The target was YajD, a putative HNH nuclease from Bacillus: MENEQLIQLIKEDKLMKFYKSKEWRALRLKAIERAKHECEHCKQEGKVTTRDTLDKRGRKTKMDVNHIKPVKTHPHLALDLDNLEYLCVRCHNIADGKDKMISSSKPKFFSEERW

The starting design was a 70-residue minibinder: QSYEEDVDLFYLMLHIIPEPRSLFKEAQRVTGDEDEQNDLYDEAIRVLKKNDWDPEVAMRVIRKFIKRYQ

Predicted complex (target, then binder):
């Protein structure tokens, strides 16, 4: 499936189909490899956090690949490796707080967003 | 690796859909503890996988989680 077809899925609010695509999963792995399997925000603070880092209760750290600019507002960046970062969930939660503060325009029709 | 994809999907829902996101933020406030939030992620993903990633199901799971701390 070509990138333009994948971007069209986002514009049609078929986000689950986009995120299950082979193209997304391949790009996701590239972002993880670029990050050397380390949380990129922890690295900026001089810390090493990987999926094998244990919390205080001995559980492995949850990680994800985050779109820096949201796919809904920037569908043209959905497959741009420079728009991806690999984060632990703690850093992702912090980034979500900052992203919420940066975006002053919120959808008024949140019930109309398709999943 | 499949679980990290599930974590991706959960955070995508929170970025796109404000109602589960608002409840998730409330859950973070009432726990204040990363270890308890870790349990929420596991529970939400487990239930969502069985329910076609329905945002209404996410809200029910998060509400139930919040009630444990009230």
């Amino acid at each position: 499936m070509e990138n333009e077809q994948l971007i069209q899925l986002i514009k049609e609010d078929k986000l689950m189909k986009f995120y299950k695509s082979k193209e997304w999963r391949a790009l996701r792995l590239k972002a993880i490899e670029r990050a050397k399997h380390e949380c990129e925000h922890c690295k900026q603070e001089g810390k090493v956090t990987t999926r094998d880092t244990l919390d205080k209760r001995g559980r492995k750290t949850k990680m994800d690949v985050n779109h820096i600019k949201p796919v809904k507002t920037h569908p043209h960046l959905a497959l741009d490796l420079d728009n991806l970062e690999y984060l632990c969930v703690r850093c992702h939660n912090i980034a979500d707080g900052k992203d919420k503060m940066i975006s002053s325009s919120k959808p008024k029709f949140f019930s109309e967003e398709r999943w | 690796q499949s679980y990290e994809e599930d974590v991706d999907l959960f955070y995508l829902m929170l970025h796109i859909i404000p109602e589960p996101r608002s409840l998730f933020k409330e859950a973070q406030r009432v726990t204040g503890d990363e270890d308890e939030q870790n349990d929420l992620y596991d529970e939400a993903i487990r239930v969502l996988k069985k329910n076609d990633w329905d945002p209404e199901v996410a809200m029910r799971v998060i509400r139930k989680f919040i009630k444990r701390y009230q």

The site combined a hydrophobic patch (target Leu15, Met16 and Tyr19) with many charged and polar groups. The binder's first helix ran from target Arg28 and Arg51, past this patch and the strand carrying Asp64, to target Asn93 and Asp96. Its second helix touched target Asn93, and its acidic third helix faced a basic target loop bearing Arg57, Arg59 and Lys62.

Every structure and every gain, loss or lack of change described here was computed rather than measured. Each mutant was made from and compared with the incumbent, the best design so far, and its swaps were kept only where stated.

## Glu4→Asp and Glu5→Phe

Together, Glu4→Asp and Glu5→Phe gave a poorer predicted binder. In the binder's first helix, Glu4 had formed salt bridges with target Arg28 and Arg51, while Glu5 lay against target Arg25 and Arg28. Shortening one acid and removing the other plausibly suited these arginines less, but the mutant could not be placed reliably.

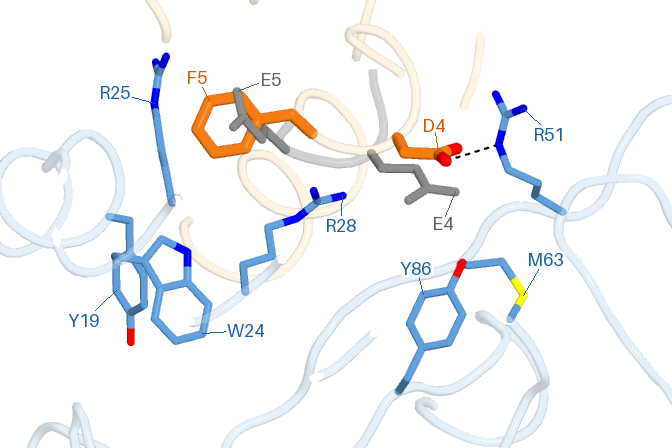
Glu4→Asp and Glu5→Phe near target Arg25, Arg28 and Arg51, with old side chains gray, new ones orange and target residues blue. Dashes in these pictures mark polar contacts in a single prediction; the text goes by what most predictions agree on, which may be fewer bonds.

## Asp8→Val and Asp42→Tyr

Asp8→Val with Asp42→Tyr was predicted to weaken binding greatly. Binder Asp8 had paired with target Arg28 and hydrogen-bonded to the backbone of target Val65; Asp42, in the third helix, had paired with target Lys62. Neither replacement could form a salt bridge, although the mutant's position was too uncertain to interpret.

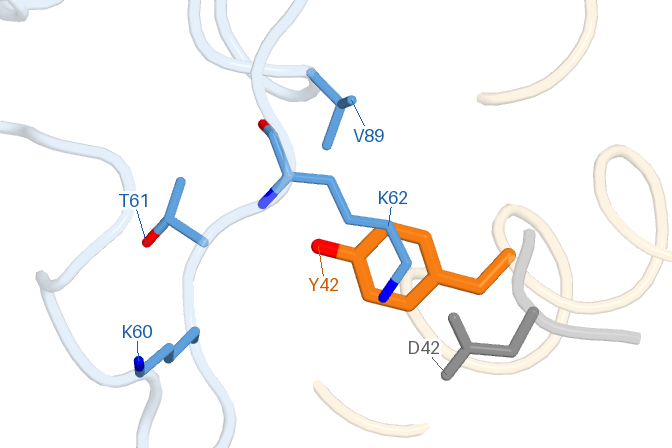
Asp42→Tyr near target Lys62 and Val89, with the mutant laid onto the incumbent's pose.

## Ile17→Tyr and Lys25→Arg

The mutant carrying Ile17→Tyr and Lys25→Arg was a far better predicted binder and became the incumbent. Binder loop position 17 made no persistent target contact with either side chain. In the second helix, lysine had grazed target Asp96, and arginine only brushed target Asn93, Asp96 and Gly97. These faint contacts did not explain the gain, and neither swap could be credited alone.

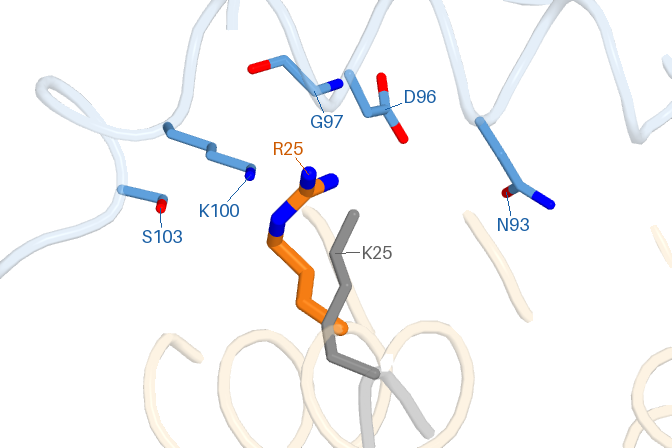
Lys25→Arg beside target Asn93, Asp96 and Gly97.

## Leu12→Gly and Gln37→Ile

Leu12→Gly and Gln37→Ile were predicted to strengthen binding greatly, and both were carried forward. Binder Leu12 had rested on target Leu15, whereas glycine hardly met the target. Nearby binder Ile16 now packed against target Met16 and Tyr19, so removing bulk may have let the first helix settle onto the hydrophobic patch. Binder position 37 made no lasting target contact, but an indirect contribution remained possible.

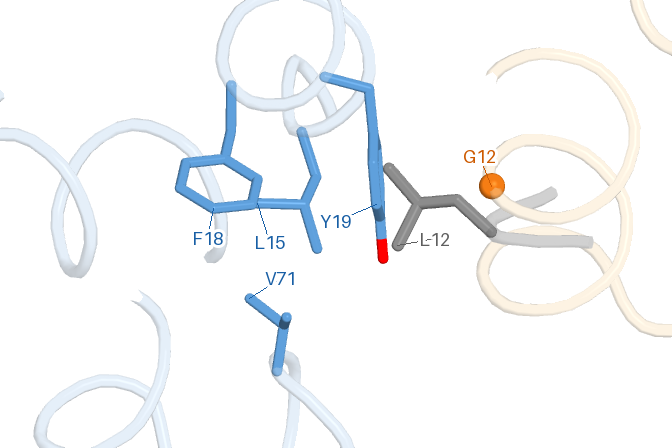
Leu12→Gly near target Leu15, Phe18 and Tyr19.

## Glu4→Asp

On its own, Glu4→Asp produced a far poorer predicted binder. The glutamate had bridged target Arg28 and Arg51, touched target Met63 and hydrogen-bonded to target Tyr86. Of these contacts, aspartate kept only the Arg51 salt bridge, adding a backbone hydrogen bond to Arg28. Since the charge was unchanged, the loss probably reflected a side chain one methylene too short.

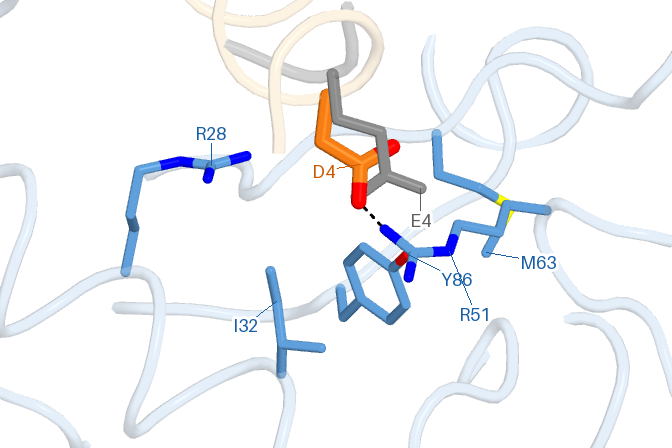
Glu4→Asp among target Arg28, Arg51, Met63 and Tyr86.

## Asp8→Tyr and Asp42→Glu

Predicted binding weakened sharply with Asp8→Tyr and Asp42→Glu. Binder Asp8 had sat beside the like-charged target Asp64; tyrosine instead leaned on target Tyr19, Trp24 and Arg28. The longer acid at binder position 42 lost the salt bridge to target Lys62, and binder His15 lost its hydrogen bond to target Asp96. Either swap could have been responsible.

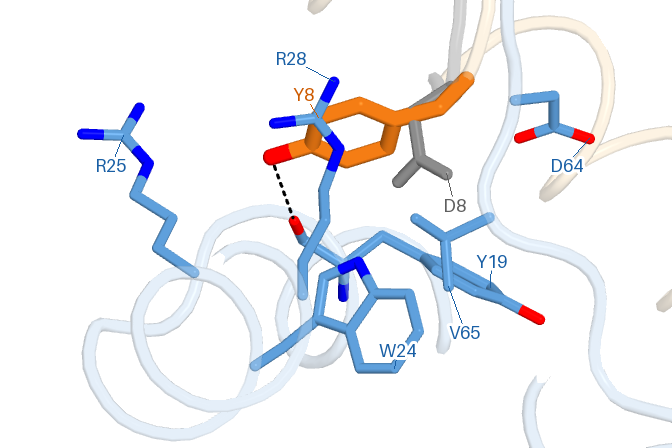
Asp8→Tyr with target Tyr19, Trp24, Arg28 and Asp64.

## Asp8→Lys

The single swap Asp8→Lys made a much poorer predicted binder. Although a positive charge might seem suited to target Asp64, lysine formed no salt bridge there and lay against target Tyr19 and Trp24. The binder shifted, breaking the bond between its His15 and target Asp96. The position apparently favored a compact acid, perhaps because target Arg28 was also near.

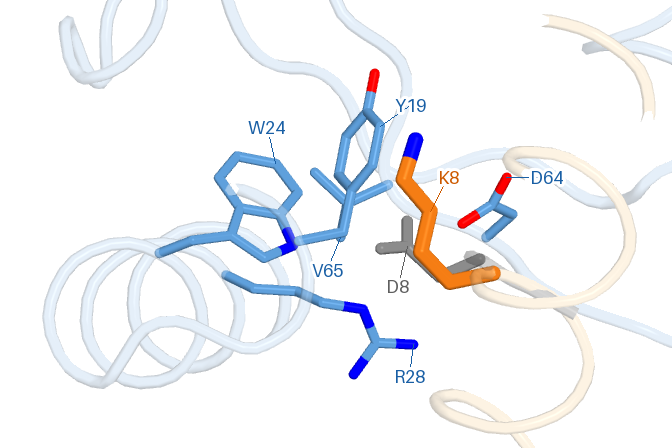
Asp8→Lys near target Tyr19, Trp24 and Asp64.

## Glu4→Trp and His15→Asn

Combining Glu4→Trp with His15→Asn was predicted to weaken binding substantially. Tryptophan rested against target Arg51 but lacked the glutamate's salt bridges and its hydrogen bond to target Tyr86. Asparagine gave up the histidine's bond to target Asp96 and merely grazed target Tyr19. Polar contacts thus disappeared at both ends of the first helix.

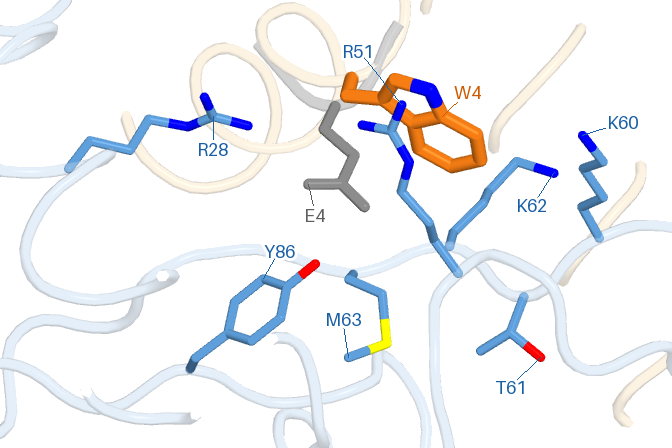
Glu4→Trp beside target Arg28, Arg51 and Tyr86.

## Asp8→Leu and Arg25→Trp

Asp8→Leu with Arg25→Trp yielded a far poorer predicted binder. Leucine contacted target Trp24 and Arg28 in place of Asp64, while tryptophan kept the arginine's contact with target Lys100 and added Gly97. Binder Glu4 and Glu5 lost their packing against target Tyr86 and Arg28, respectively, suggesting that the new contacts came at the expense of the first helix's fit.

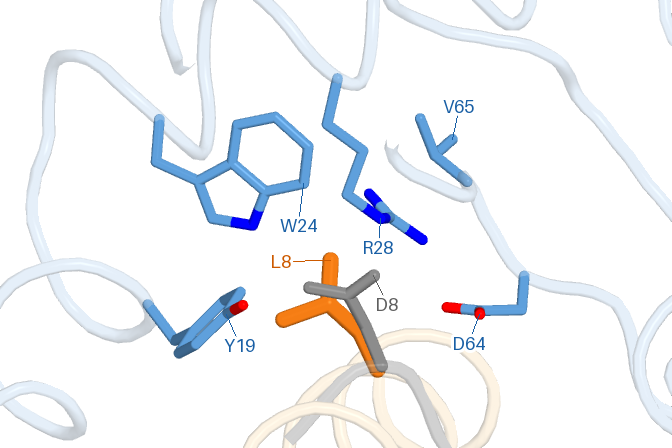
Asp8→Leu among target Trp24, Arg28 and Asp64.

## Glu4→Met

Glu4→Met was predicted to weaken binding markedly. Methionine reached target Ile32, Arg51 and Tyr86, but made none of the glutamate's salt bridges or its hydrogen bond. Read alongside the aspartate mutant, this suggested that binder position 4 needed length and negative charge together.

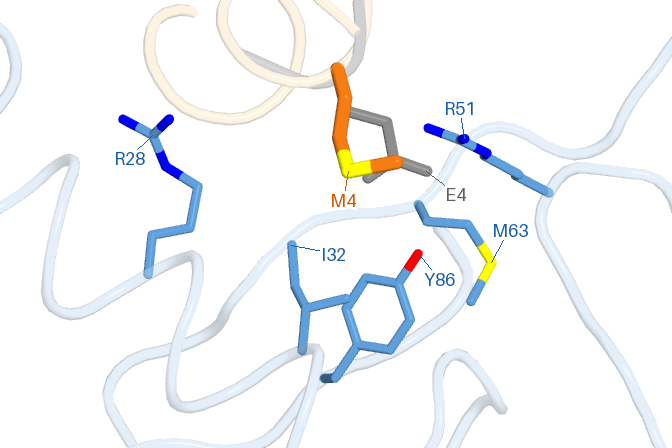
Glu4→Met with target Ile32, Arg51 and Tyr86.

## Glu4→Asn and Arg21→Ile

A much poorer predicted binder resulted from Glu4→Asn and Arg21→Ile. Short and neutral, asparagine only skimmed target Arg51, Met63 and Tyr86, which glutamate had engaged closely. Position 21, in the binder's second helix, had no stable target contact before or after, making the first swap the likelier cause, though it was not isolated.

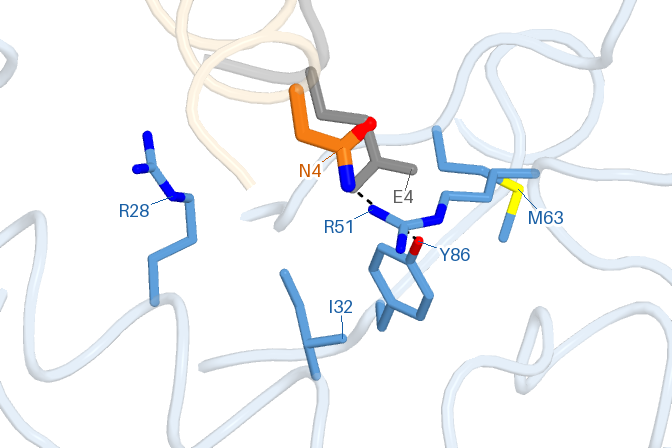
Glu4→Asn near target Arg51, Met63 and Tyr86.

## Asn38→Ile

With Asn38→Ile, the mutant was a better predicted binder and replaced the incumbent. This third-helix asparagine had touched target Arg59 and hydrogen-bonded to target Lys62. Isoleucine packed against both, plausibly exploiting the hydrocarbon stems of these charged residues.

Elsewhere, binder Tyr11 gained a hydrogen bond to the backbone of target Val89, and binder Glu4 exchanged its salt bridge with target Arg28 for a backbone hydrogen bond.

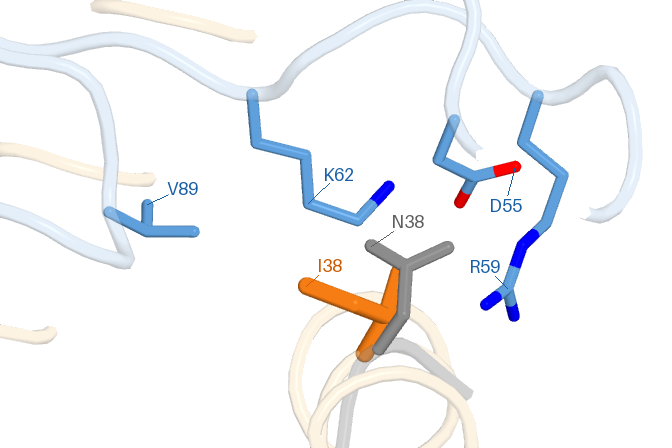
Asn38→Ile beside target Arg59 and Lys62.

## His15→Leu

His15→Leu was predicted to weaken binding. The histidine had lain against target Asp96 and hydrogen-bonded to it, whereas leucine contacted target Leu15 and Lys72. Neighboring binder Ile16 also lost a backbone hydrogen bond to target Lys72. Nonpolar packing seemed an inadequate substitute for these polar links.

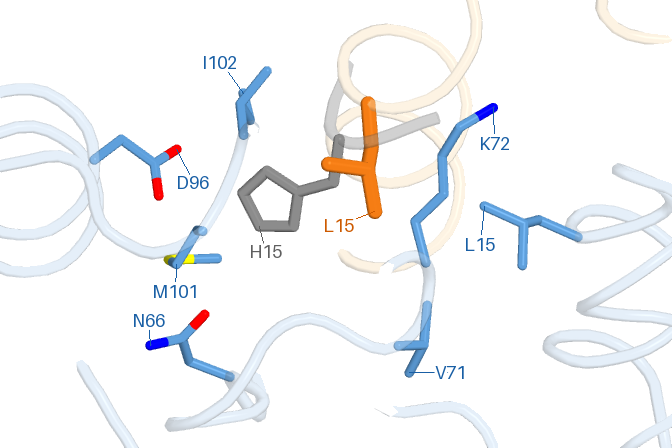
His15→Leu with target Leu15, Lys72 and Asp96.

## His15→Glu and Tyr41→Ile

The pair His15→Glu and Tyr41→Ile gave a far poorer predicted binder. Glutamate left target Asp96, as like charges might, and bonded to target Tyr19 and the backbone of target Val71 and Lys72. In the third helix, Tyr41 had packed against target Lys62 and Val89 and hydrogen-bonded to target Asn93. The shorter isoleucine, lacking a hydroxyl, scarcely reached the latter two.

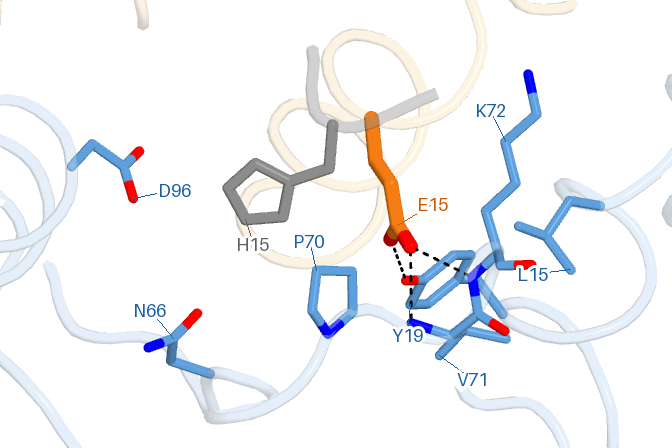
His15→Glu among target Tyr19, Val71, Lys72 and Asp96.

## Tyr3→Asp and Tyr41→Gln

Tyr3→Asp and Tyr41→Gln were predicted to weaken binding severely. Near the binder's amino terminus, aspartate replaced the tyrosine's packing and hydrogen bond with a salt bridge to the same target residue, Lys62. Glutamine retained only the contact with target Val89, and the binder moved. One or both aromatic rings may have helped to hold it in place.

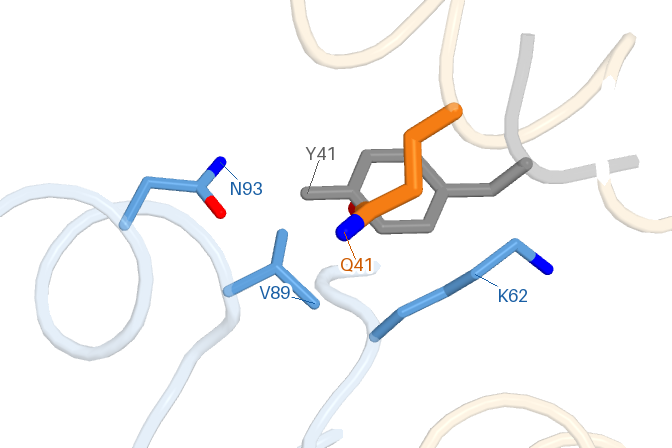
Tyr41→Gln near target Lys62, Val89 and Asn93.

## Glu4→Leu and Asp8→Ser

Introducing Glu4→Leu and Asp8→Ser made the design a much poorer predicted binder. Leucine touched target Arg51 and Met63 without the glutamate's polar bonds. Serine preserved a hydrogen bond that the incumbent's Asp8 made to target Trp24, but lost its salt bridge to target Arg28 and its bond to the backbone of target Val65. Neutral groups apparently served this arginine-rich surface less well.

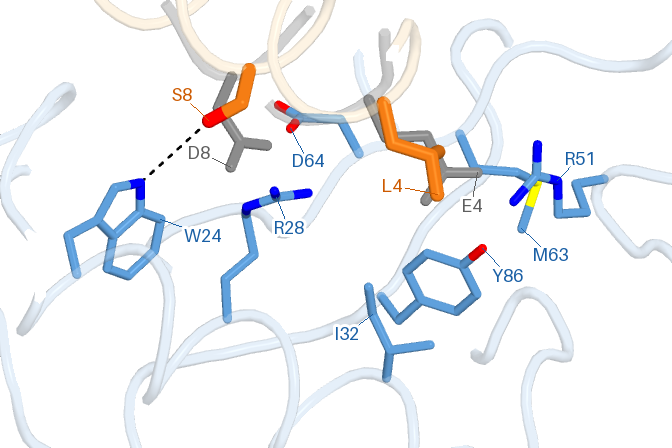
Glu4→Leu and Asp8→Ser with target Trp24, Arg28, Arg51 and Tyr86.

## Glu5→Trp

The Glu5→Trp mutant was a poorer predicted binder. Tryptophan maintained packing against target Arg25 and Arg28 and added target Lys20, but forfeited the salt bridge to target Arg25. Binder Asp8 also lost its hold on target Trp24. The larger surface probably failed to repay those losses.

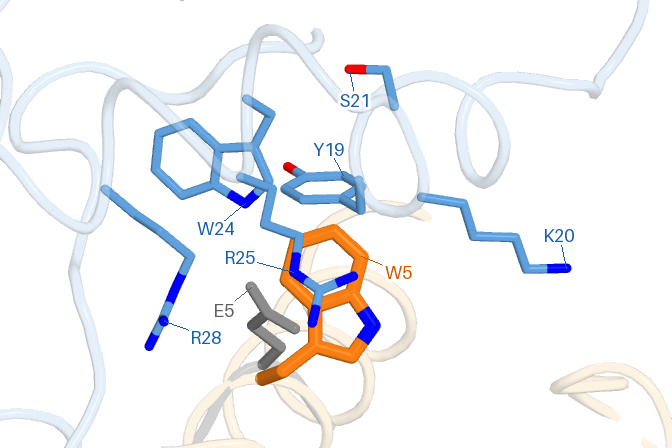
Glu5→Trp beside target Lys20, Arg25 and Arg28.

## Met13→His

Met13→His was predicted to weaken binding greatly. The methionine, in the first helix, had nestled against target Met16, while histidine only brushed target Leu15. Binder Glu4 and Asp8 lost hydrogen bonds as well. A flexible, nonpolar chain presumably fitted the hydrophobic patch better than a polar ring.

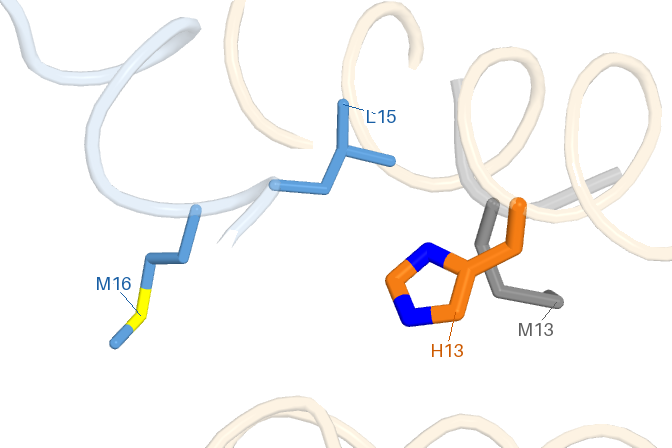
Met13→His near target Leu15 and Met16.

## Gln28→Ala and Ile38→Asp

Gln28→Ala with Ile38→Asp produced a far poorer predicted binder. Alanine lost the second-helix glutamine's contact with target Asn93. Aspartate formed salt bridges with target Arg59 and Lys62, where isoleucine had packed, but approached the like-charged target Asp55, and binder Asp8 lost its pairing with target Arg28. Repulsion and lost contacts may both have outweighed the new bridges.

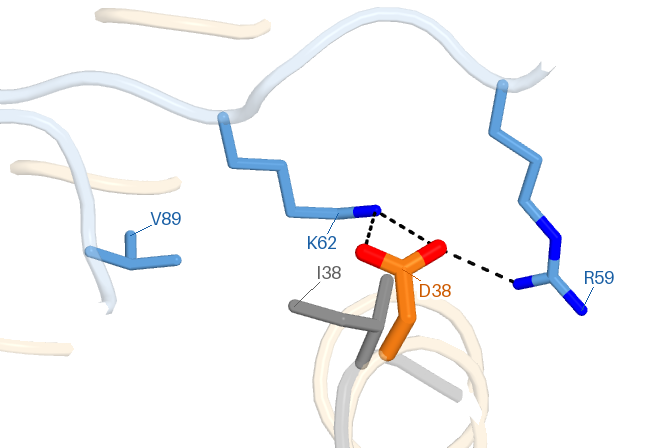
Ile38→Asp beside target Arg59 and Lys62.

## The resulting design and the target's preferences

The best design overall, a far better predicted binder than the start, carried Leu12→Gly, Ile17→Tyr, Lys25→Arg, Gln37→Ile and Asn38→Ile: QSYEEDVDLFYGMLHIYPEPRSLFREAQRVTGDEDEIIDLYDEAIRVLKKNDWDPEVAMRVIRKFIKRYQ

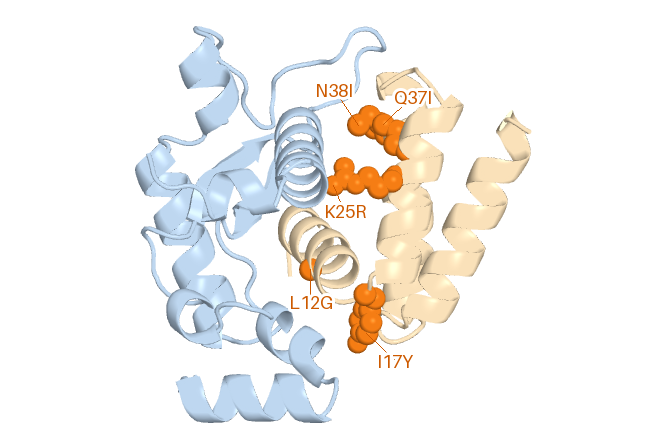
The whole final complex, with the target pale blue, the binder pale orange and side chains differing from the start as orange spheres.

The predictions favored an interface anchored by acids on the binder's first helix. Position 4 needed glutamate's reach and charge for target Arg51 and Tyr86, position 8 preferred aspartate beside target Trp24 and Arg28, and position 5 preferred glutamate facing target Arg25. Further along, binder Met13 suited target Met16, binder His15 supplied a hydrogen bond to target Asp96, and the unvaried Tyr11 engaged target Val89 and Asn93. Binder Gly12 with Ile37, and Tyr17 with Arg25, were favored as pairs whose individual contributions remained unresolved.

On the third helix, the predictions favored nonpolar isoleucine at position 38 against target Arg59 and Lys62. They also supported keeping binder Tyr41 and Asp42, although these were changed only in double mutants. The swaps to avoid were those that shortened, neutralized or reversed the first-helix acids, put a polar ring at binder position 13, or traded established polar bonds at positions 5 and 15 for hydrophobic bulk.